# Nanobody design against a Knr4/Smi1-like protein

The target is a Knr4/Smi1-like domain-containing protein from Actinoalloteichus.

Target sequence: MEVLTQWNRILQWSARYAPGTHAQLADGASRADIEAAERDLGFEVNPELRTWWSVCDGTREGRFAELFPPFYTPCGPAESVRSWLVSKTIWQDAWELPDTGRLAGSWAHGYHPRFVPIAFDGLGNHLVIDLRPGPRRGAVLEWDHELCHVEEPRWPSLAGLFSDVAQALETGSVIDHSRAWVDPDGQIDWQIGNWTETGSPGR

Starting nanobody, numbered sequentially along the chain: QVQLAESGGGLVQPGGSLRLSCSASGGHRYFEQYGWYRQAPGKQRELVASIRYRFIITTNYADSVKGRFTISRDNVEKRVYLEMNNLKPEDTAVYYCNAERDDDEYWGQGTQVTVSS

Predicted structure:
């Protein structure tokens, strides 16, 4: 499944039903901006992430748009690197712990230097791409600031994340205990709850 | 329509403690930054404490309150707190809750804190 195919489902849905969110999504980052981010990281991102950043540079002026449940705003390459540099500085000593796994999708203490941020919430958490080597390279992990470690990927790829989000938007189905709602400003506002068939509580 | 409401103010003796609470209703589920400001009669409003949620969580405190005051947030209750310990008469003021998201700024109505013998 191509990352752009699944991303375009999200764009089409939001253009029609959540125009406030859609208007906040930025056009793609330039090749020069992506290459500058890779220089600062000290490694190339995977082709899937590079392709997505070529059509999405996060949000205009870094404004919040909770596109991924429950509260995640996408970020472009420059915001990703800024977040990565801060996280690297805070967590660099954790990398010396002996049980941090070498392969993508394995255990990691703290914020591994091969975790590339792609979204942030207003609560201190990130979605990251795991660029450690191995068959699960490119998996999407949730880095939770309270747990301070990662055990298991949330999605196998960006395309997998986008496919699940698109499905939830298009059908009204539950993802991660959340259902999509659109507020009066036309912005997506994921409603968290113990959802049953009726969608209560939270509207 | 974002509305902020403070509570928890009152009269307390020097060395005492109070916990201020700020609730948010309407609009956003959370804000990028929350702050507590205070204003004593005849003085300018000043920042007391702030907590910001961008990339990482950071806090900032006025020098006069460092080590005595703590700002925190309850994501479930949509509340922000200011724990105030070892209160001094110079902490007497109206305390205001502030919230920001993107370029928009919101204020509460204020709650009185009085520290006196």

All structures and substitution effects described here are computational predictions, not measurements.

## Round 1: Phe55→His

Per the model, Phe55→His in the binder's CDR2 probably lowers affinity for the target. The substitution replaces a hydrophobic ring with a smaller, more polar one. Neither the starting design nor the variant settles into a reliable pose, so no contacts can explain the result. The starting design remains the current lead.

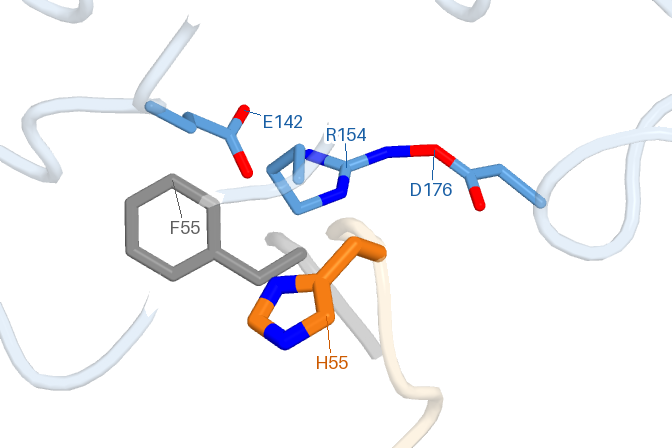
Phe55→His near target Glu142, Arg154 and Asp176, with the old binder laid onto the new pose; close-ups show the old side chain in gray, the new one in orange and target residues in blue. Here and below, any dashes link polar atoms that lie close in one sampled model; some don't hold up in repeat predictions, and the text doesn't count them.

## Round 2: Tyr53→Ser

The binder bearing Tyr53→Ser, also in CDR2, is predicted to engage the target more tightly than the current lead does. A credible pose now appears, in which Ser53 hydrogen bonds to the backbone of target Gly122 and rests against Leu123. A small polar side chain plausibly lets CDR2 approach this target loop more closely than a bulky ring can, although there is no dependable tyrosine pose for comparison. Ser53 is carried forward.

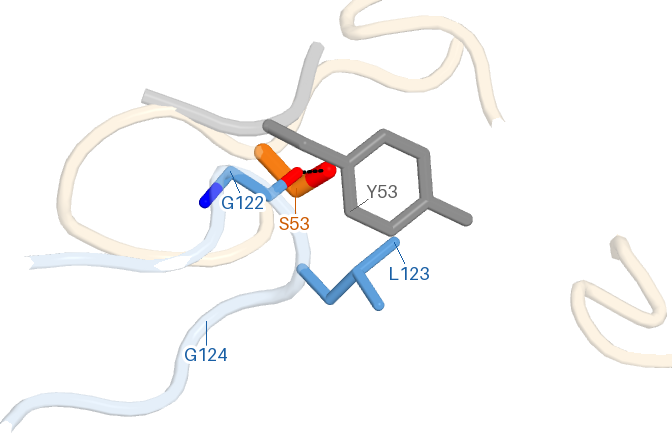
Tyr53→Ser beside target Gly122, Leu123 and Gly124.

## Round 3: Tyr30→Pro and Asp102→Asn

With Tyr30→Pro in CDR1 and Asp102→Asn in CDR3, predicted binding improves over the current lead. Tyr30 lies against target Phe64, Glu66, Phe71 and the loop from Asp121 to Leu123, hydrogen bonding to Glu66 and the Asp121 backbone. Pro30 keeps only the hydrophobic contacts with Phe71 and Leu123. Asn102 gives up the aspartate's salt bridge with target Arg63, but still touches that residue, preserves the hydrogen bond to the Phe64 backbone and adds packing against Phe64.

Nearby, binder Arg29 leaves target Phe71 and forms salt bridges with Glu66 and Asp183, while binder Ser53 loses contact with Leu123. The compact proline may free Glu66 for the arginine, but neither substitution is tested alone, so the gain belongs to the pair. Both are carried forward.

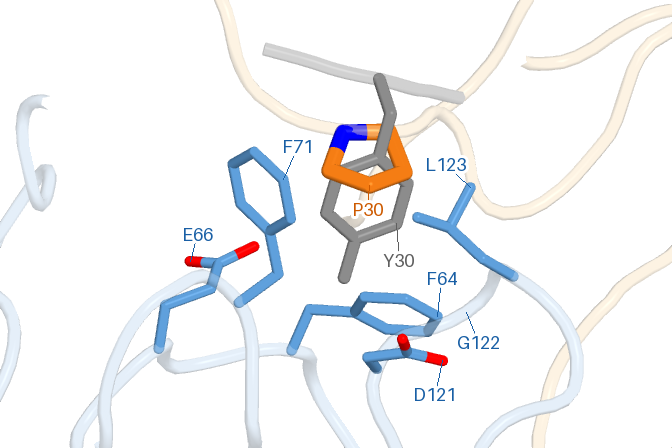
Tyr30→Pro with target Phe64, Glu66, Phe71, Asp121, Gly122 and Leu123.

## Round 4: Arg29→Leu

The model suggests that Arg29→Leu in CDR1 reduces affinity. Arg29 sits in an acidic patch of the target, where it forms salt bridges with Glu66 and Asp183, lies against Asp189 and hydrogen bonds to the Ile188 backbone. Leucine has neither a charge nor a side-chain donor, and it only grazes Glu66 and Phe71.

Binder His28 picks up a hydrogen bond to Asp183, and binder Pro30 reaches Gly122, but these gains apparently cannot replace the arginine's polar interactions. The current lead stands.

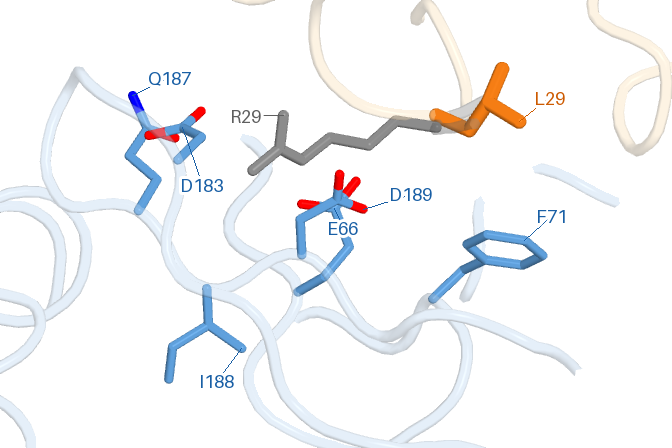
Arg29→Leu with target Glu66, Phe71, Asp183, Gln187, Ile188 and Asp189.

## Round 5: Glu32→Tyr and Arg54→Tyr

The binder carrying Glu32→Tyr in CDR1 and Arg54→Tyr in CDR2 is expected to hold the target less tightly than the current lead does. At position 32, both side chains rest on target Phe64, so the ring finds no new partner. Tyr54 retains the arginine's hydrogen bond to the target Gly62 backbone and its packing against Gly62 and Phe64. However, it loses Phe120, and the salt bridge with Glu79 becomes a hydrogen bond.

Binder His28 gains contacts with target Asp189 and Gln191, and binder Arg101 hydrogen bonds to Gln187. The lost charge pair at position 54 is a plausible cost, though this round cannot separate the substitutions. Neither is kept.

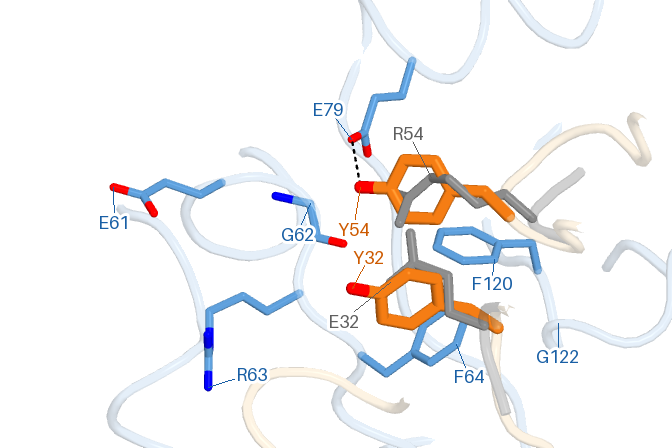
Arg54→Tyr and Glu32→Tyr with target Gly62, Arg63, Phe64, Glu79, Phe120 and Gly122.

## Round 6: Arg29→Lys

For Arg29→Lys, modelled binding holds roughly steady against the current lead. Lysine preserves the salt bridge with target Glu66, the contact with Asp189 and the hydrogen bond to the Ile188 backbone. Only the salt bridge with Asp183 disappears.

Read alongside the leucine result, this suggests that the position needs a long, positively charged donor, and that reaching Asp183 is dispensable. With no clear gain from lysine, Arg29 stays.

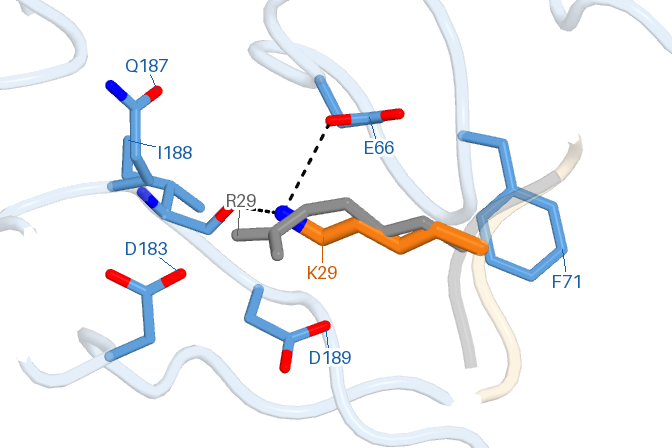
Arg29→Lys with target Glu66, Phe71, Asp183, Gln187, Ile188 and Asp189.

## Round 7: Arg54→Gly

According to the model, Arg54→Gly probably weakens binding. Removing the side chain eliminates the salt bridge with target Glu79 and the hydrogen bond to the Gly62 backbone, leaving only glancing contact with Phe64, Phe120 and Gly122.

New hydrogen bonds form from the binder's Phe55 backbone to target Ser83, from framework Asn75 to the Leu123 backbone, and from Arg101 to Gln187, yet they do not make up the loss. Arginine seems to suit this site because its long stem can lie along aromatic rings while its charged tip pairs with an acid. The current lead keeps Arg54.

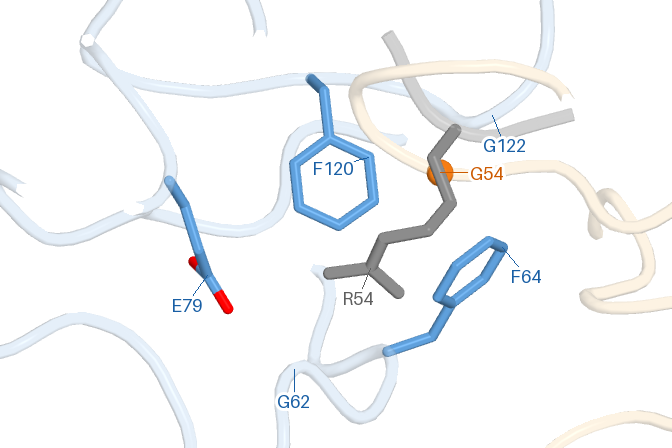
Arg54→Gly with target Gly62, Phe64, Glu79, Phe120 and Gly122.

## Round 8: Asn102→Trp

The binder with Asn102→Trp in CDR3 is predicted to engage the target far less tightly than the current lead does. Asn102 fits against target Arg63 and Phe64 and hydrogen bonds to the Phe64 backbone. With tryptophan, the complex no longer has a trustworthy pose. The indole may be too large for a spot so near the target's main chain, but no contacts are available to confirm this. Asn102 is retained.

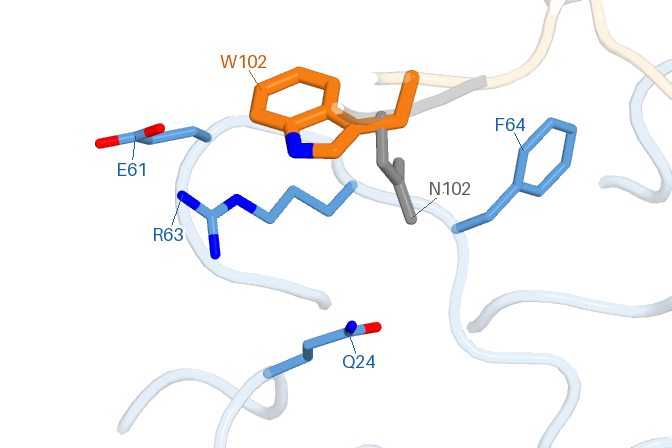
Asn102→Trp with target Gln24, Glu61, Arg63 and Phe64.

## Round 9: Pro30→Ala

With Pro30→Ala in CDR1, computed binding deteriorates sharply versus the current lead. Alanine still touches target Leu123 but no longer reaches Phe71, and the neighbouring binder Arg29 loses its hydrogen bond to the Ile188 backbone. Added contacts between binder His28 and target Gln191, and between binder Ser53 and Leu123, do not compensate.

The drop is large for so small a change. Proline may both fill the hydrophobic space by Phe71 and restrain CDR1 in a shape that positions Arg29. Pro30 stays.

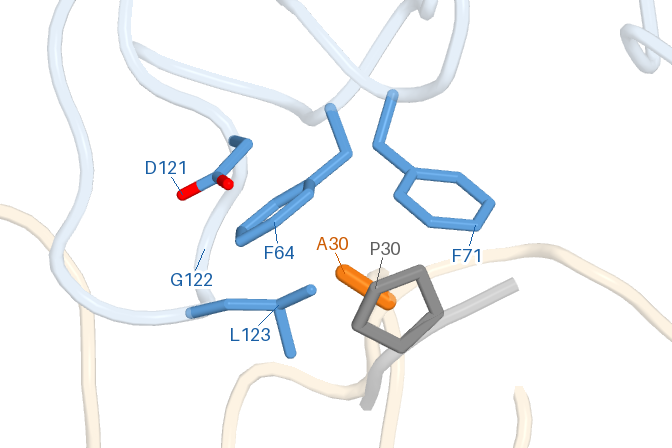
Pro30→Ala with target Phe64, Phe71, Asp121, Gly122 and Leu123.

## Round 10: Asn102→Arg

Per the model, Asn102→Arg probably lowers affinity by a wide margin. The arginine abandons the Phe64 backbone hydrogen bond and the packing against target Arg63 and Phe64. It instead lies against Gln24 and Gln187, hydrogen bonding to the latter, with its positive charge close to that of Arg63.

Binder Arg29 also loses its salt bridge with target Glu66, although binder Glu32 and Asn75 gain hydrogen bonds to the Phe64 and Leu123 backbones, respectively. Charge repulsion may contribute, but the neutral tryptophan also fares badly, so excess size is the likelier shared problem. The current lead is unchanged.

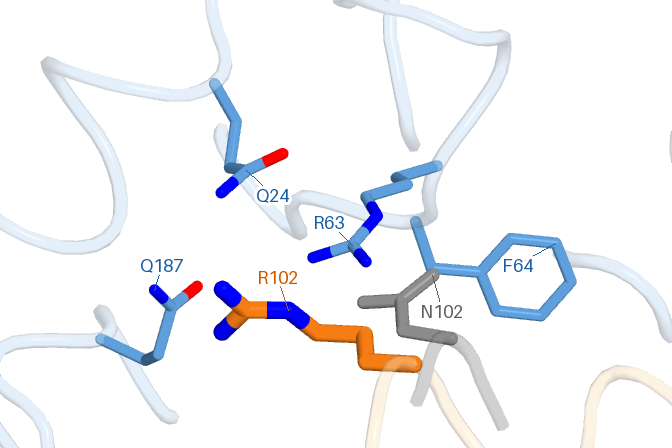
Asn102→Arg with target Gln24, Arg63, Phe64 and Gln187.

## Round 11: Glu32→Tyr and Arg54→Gly

The binder combining Glu32→Tyr and Arg54→Gly is expected to bind much less tightly than the current lead. Tyr32 keeps the contact with target Phe64, reaches Gly122 and hydrogen bonds to Glu66. Gly54 again forfeits the bonds to Glu79 and Gly62, and merely brushes Phe120 and Gly122. Binder Arg52 moves against Phe64, binder Arg101 leaves it and bonds to Gln187, and binder His28 meets Asp189.

The decline is larger than with Arg54→Gly alone, which suggests that Tyr32 adds a cost in this background. Its extra contacts do not explain why. Neither substitution is carried forward.

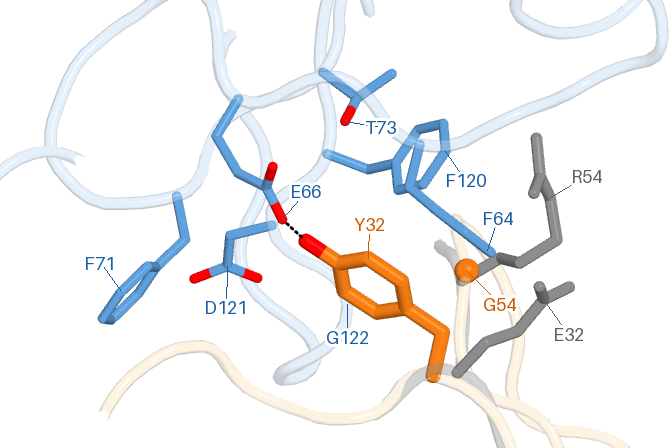
Arg54→Gly and Glu32→Tyr with target Phe64, Glu66, Phe71, Phe120, Asp121 and Gly122.

## Round 12: Asp104→Lys

With Asp104→Lys in CDR3, predicted binding improves over the current lead. Asp104 has no consistent partner on the target, whereas Lys104 forms a salt bridge with Asp185. Reversing the charge and lengthening the side chain appears to recruit another acidic target residue without sacrificing an existing interaction. Lys104 joins Pro30, Ser53 and Asn102 in the current lead.

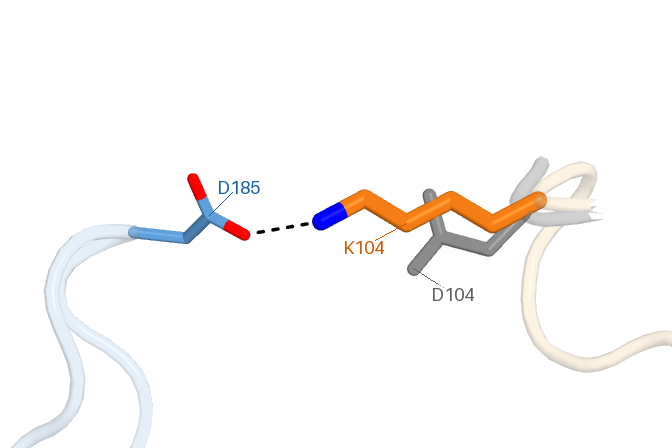
Asp104→Lys beside target Asp185.

## Round 13: Phe55→Leu

The model indicates that Phe55→Leu in CDR2 probably leaves affinity about the same. Phe55 occupies a site lined by target Cys75, Glu79, Ser83, Pro117, Ala119, Phe120 and His126, and its backbone hydrogen bonds to His126. Leucine loses Pro117 and Ala119 but keeps the rest, including the hydrogen bond. Binder Ile56 gains contact with Ser83, while binder Arg101 loses Phe64.

Hydrophobic bulk therefore seems to matter more here than aromaticity. That reading also fits the earlier decline with histidine, although that comparison lacks a reliable pose. Phe55 stays.

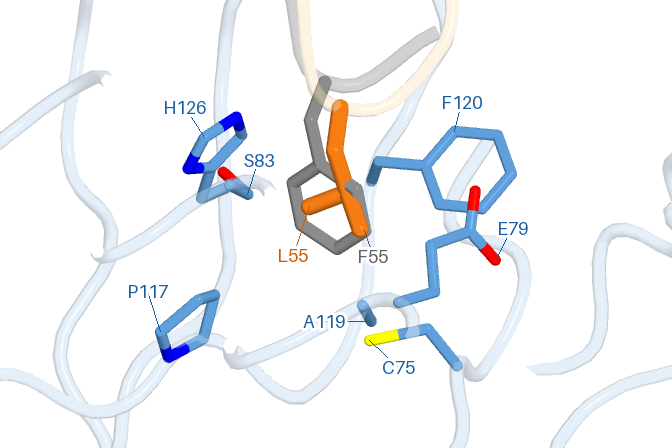
Phe55→Leu with target Cys75, Glu79, Ser83, Pro117, Ala119, Phe120 and His126.

## Round 14: Arg54→Met and Asn102→Arg

The binder bearing Arg54→Met and Asn102→Arg is predicted to engage the target far more weakly than the current lead does. No dependable pose remains. Methionine cannot reproduce the salt bridge between Arg54 and target Glu79, and Arg102 replaces an asparagine that hydrogen bonds with both Arg63 and Phe64 of the target.

Asn102→Arg alone causes a large drop in round 10, so the effect of methionine cannot be judged from this pair. Both substitutions are discarded.

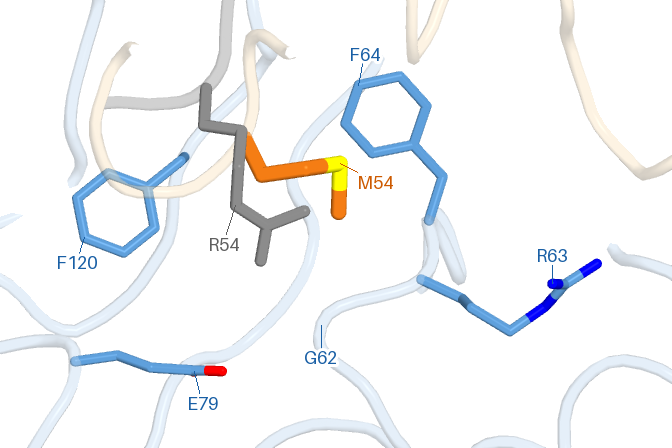
Arg54→Met with target Gly62, Arg63, Phe64, Glu79 and Phe120.

## Round 15: Ser53→Phe

With Ser53→Phe in CDR2, modelled binding deteriorates versus the current lead. Phenylalanine still touches target Gly122, but it loses the hydrogen bond to that residue's backbone and gains no other partner. The original tyrosine also does worse than serine despite having a hydroxyl, so the site appears to favor a polar group on a short side chain. Ser53 is retained.

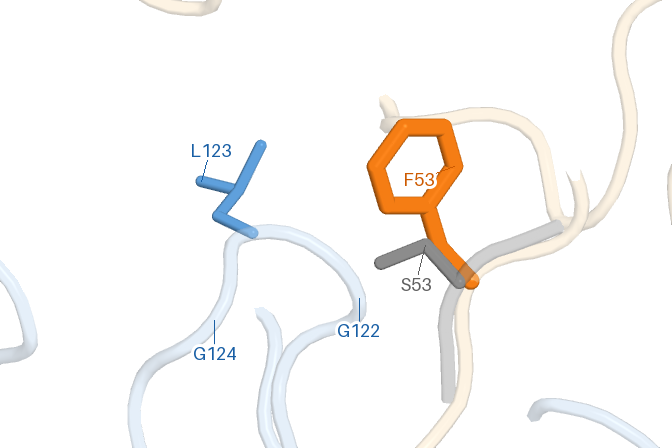
Ser53→Phe beside target Gly122, Leu123 and Gly124.

## The resulting design

The best design overall comes from round 12 and carries Tyr30→Pro, Tyr53→Ser, Asp102→Asn and Asp104→Lys. It is predicted to bind far better than the starting nanobody, with moderate confidence in the modelled interface.

Final sequence: QVQLAESGGGLVQPGGSLRLSCSASGGHRPFEQYGWYRQAPGKQRELVASIRSRFIITTNYADSVKGRFTISRDNVEKRVYLEMNNLKPEDTAVYYCNAERNDKEYWGQGTQVTVSS

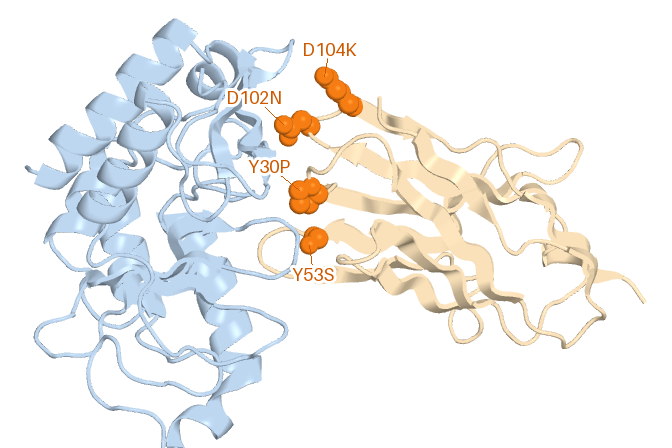
The whole final complex, with the target in pale blue, the binder in pale orange and the side chains that differ from the start as orange spheres.

## What this target wants from a binder

The predictions favor positive charges facing the target's acidic residues. Binder position 29 takes arginine or lysine against Glu66 and Asp189, Arg54 pairs with Glu79 while lying along Phe64 and Phe120, and Lys104 reaches Asp185. They also favor hydrophobic packing from Pro30 against target Phe71 and Leu123, and from phenylalanine or leucine at position 55 beside Phe120 and His126. Where the binder meets the target's main chain, short polar side chains do best, with Ser53 at Gly122 and Asn102 at Phe64.

Several supporting contacts in the final model remain untested by substitution. Binder His28 hydrogen bonds to target Asp189 and the Trp190 backbone, Ile56 touches Val86, and framework Asn75 bonds to the Leu123 backbone. Binder Arg101 and Asp103 form salt bridges with target Glu66 and Arg63, respectively.

The predictions argue against removing the charge at binder position 29 or 54, shrinking Pro30 to alanine, or placing an aromatic ring at 53. Histidine at 55 and tyrosine at 32 look unpromising on weaker evidence. Positive charge does not suit every position, and at 102, beside target Arg63, both arginine and the bulky tryptophan bring large predicted losses.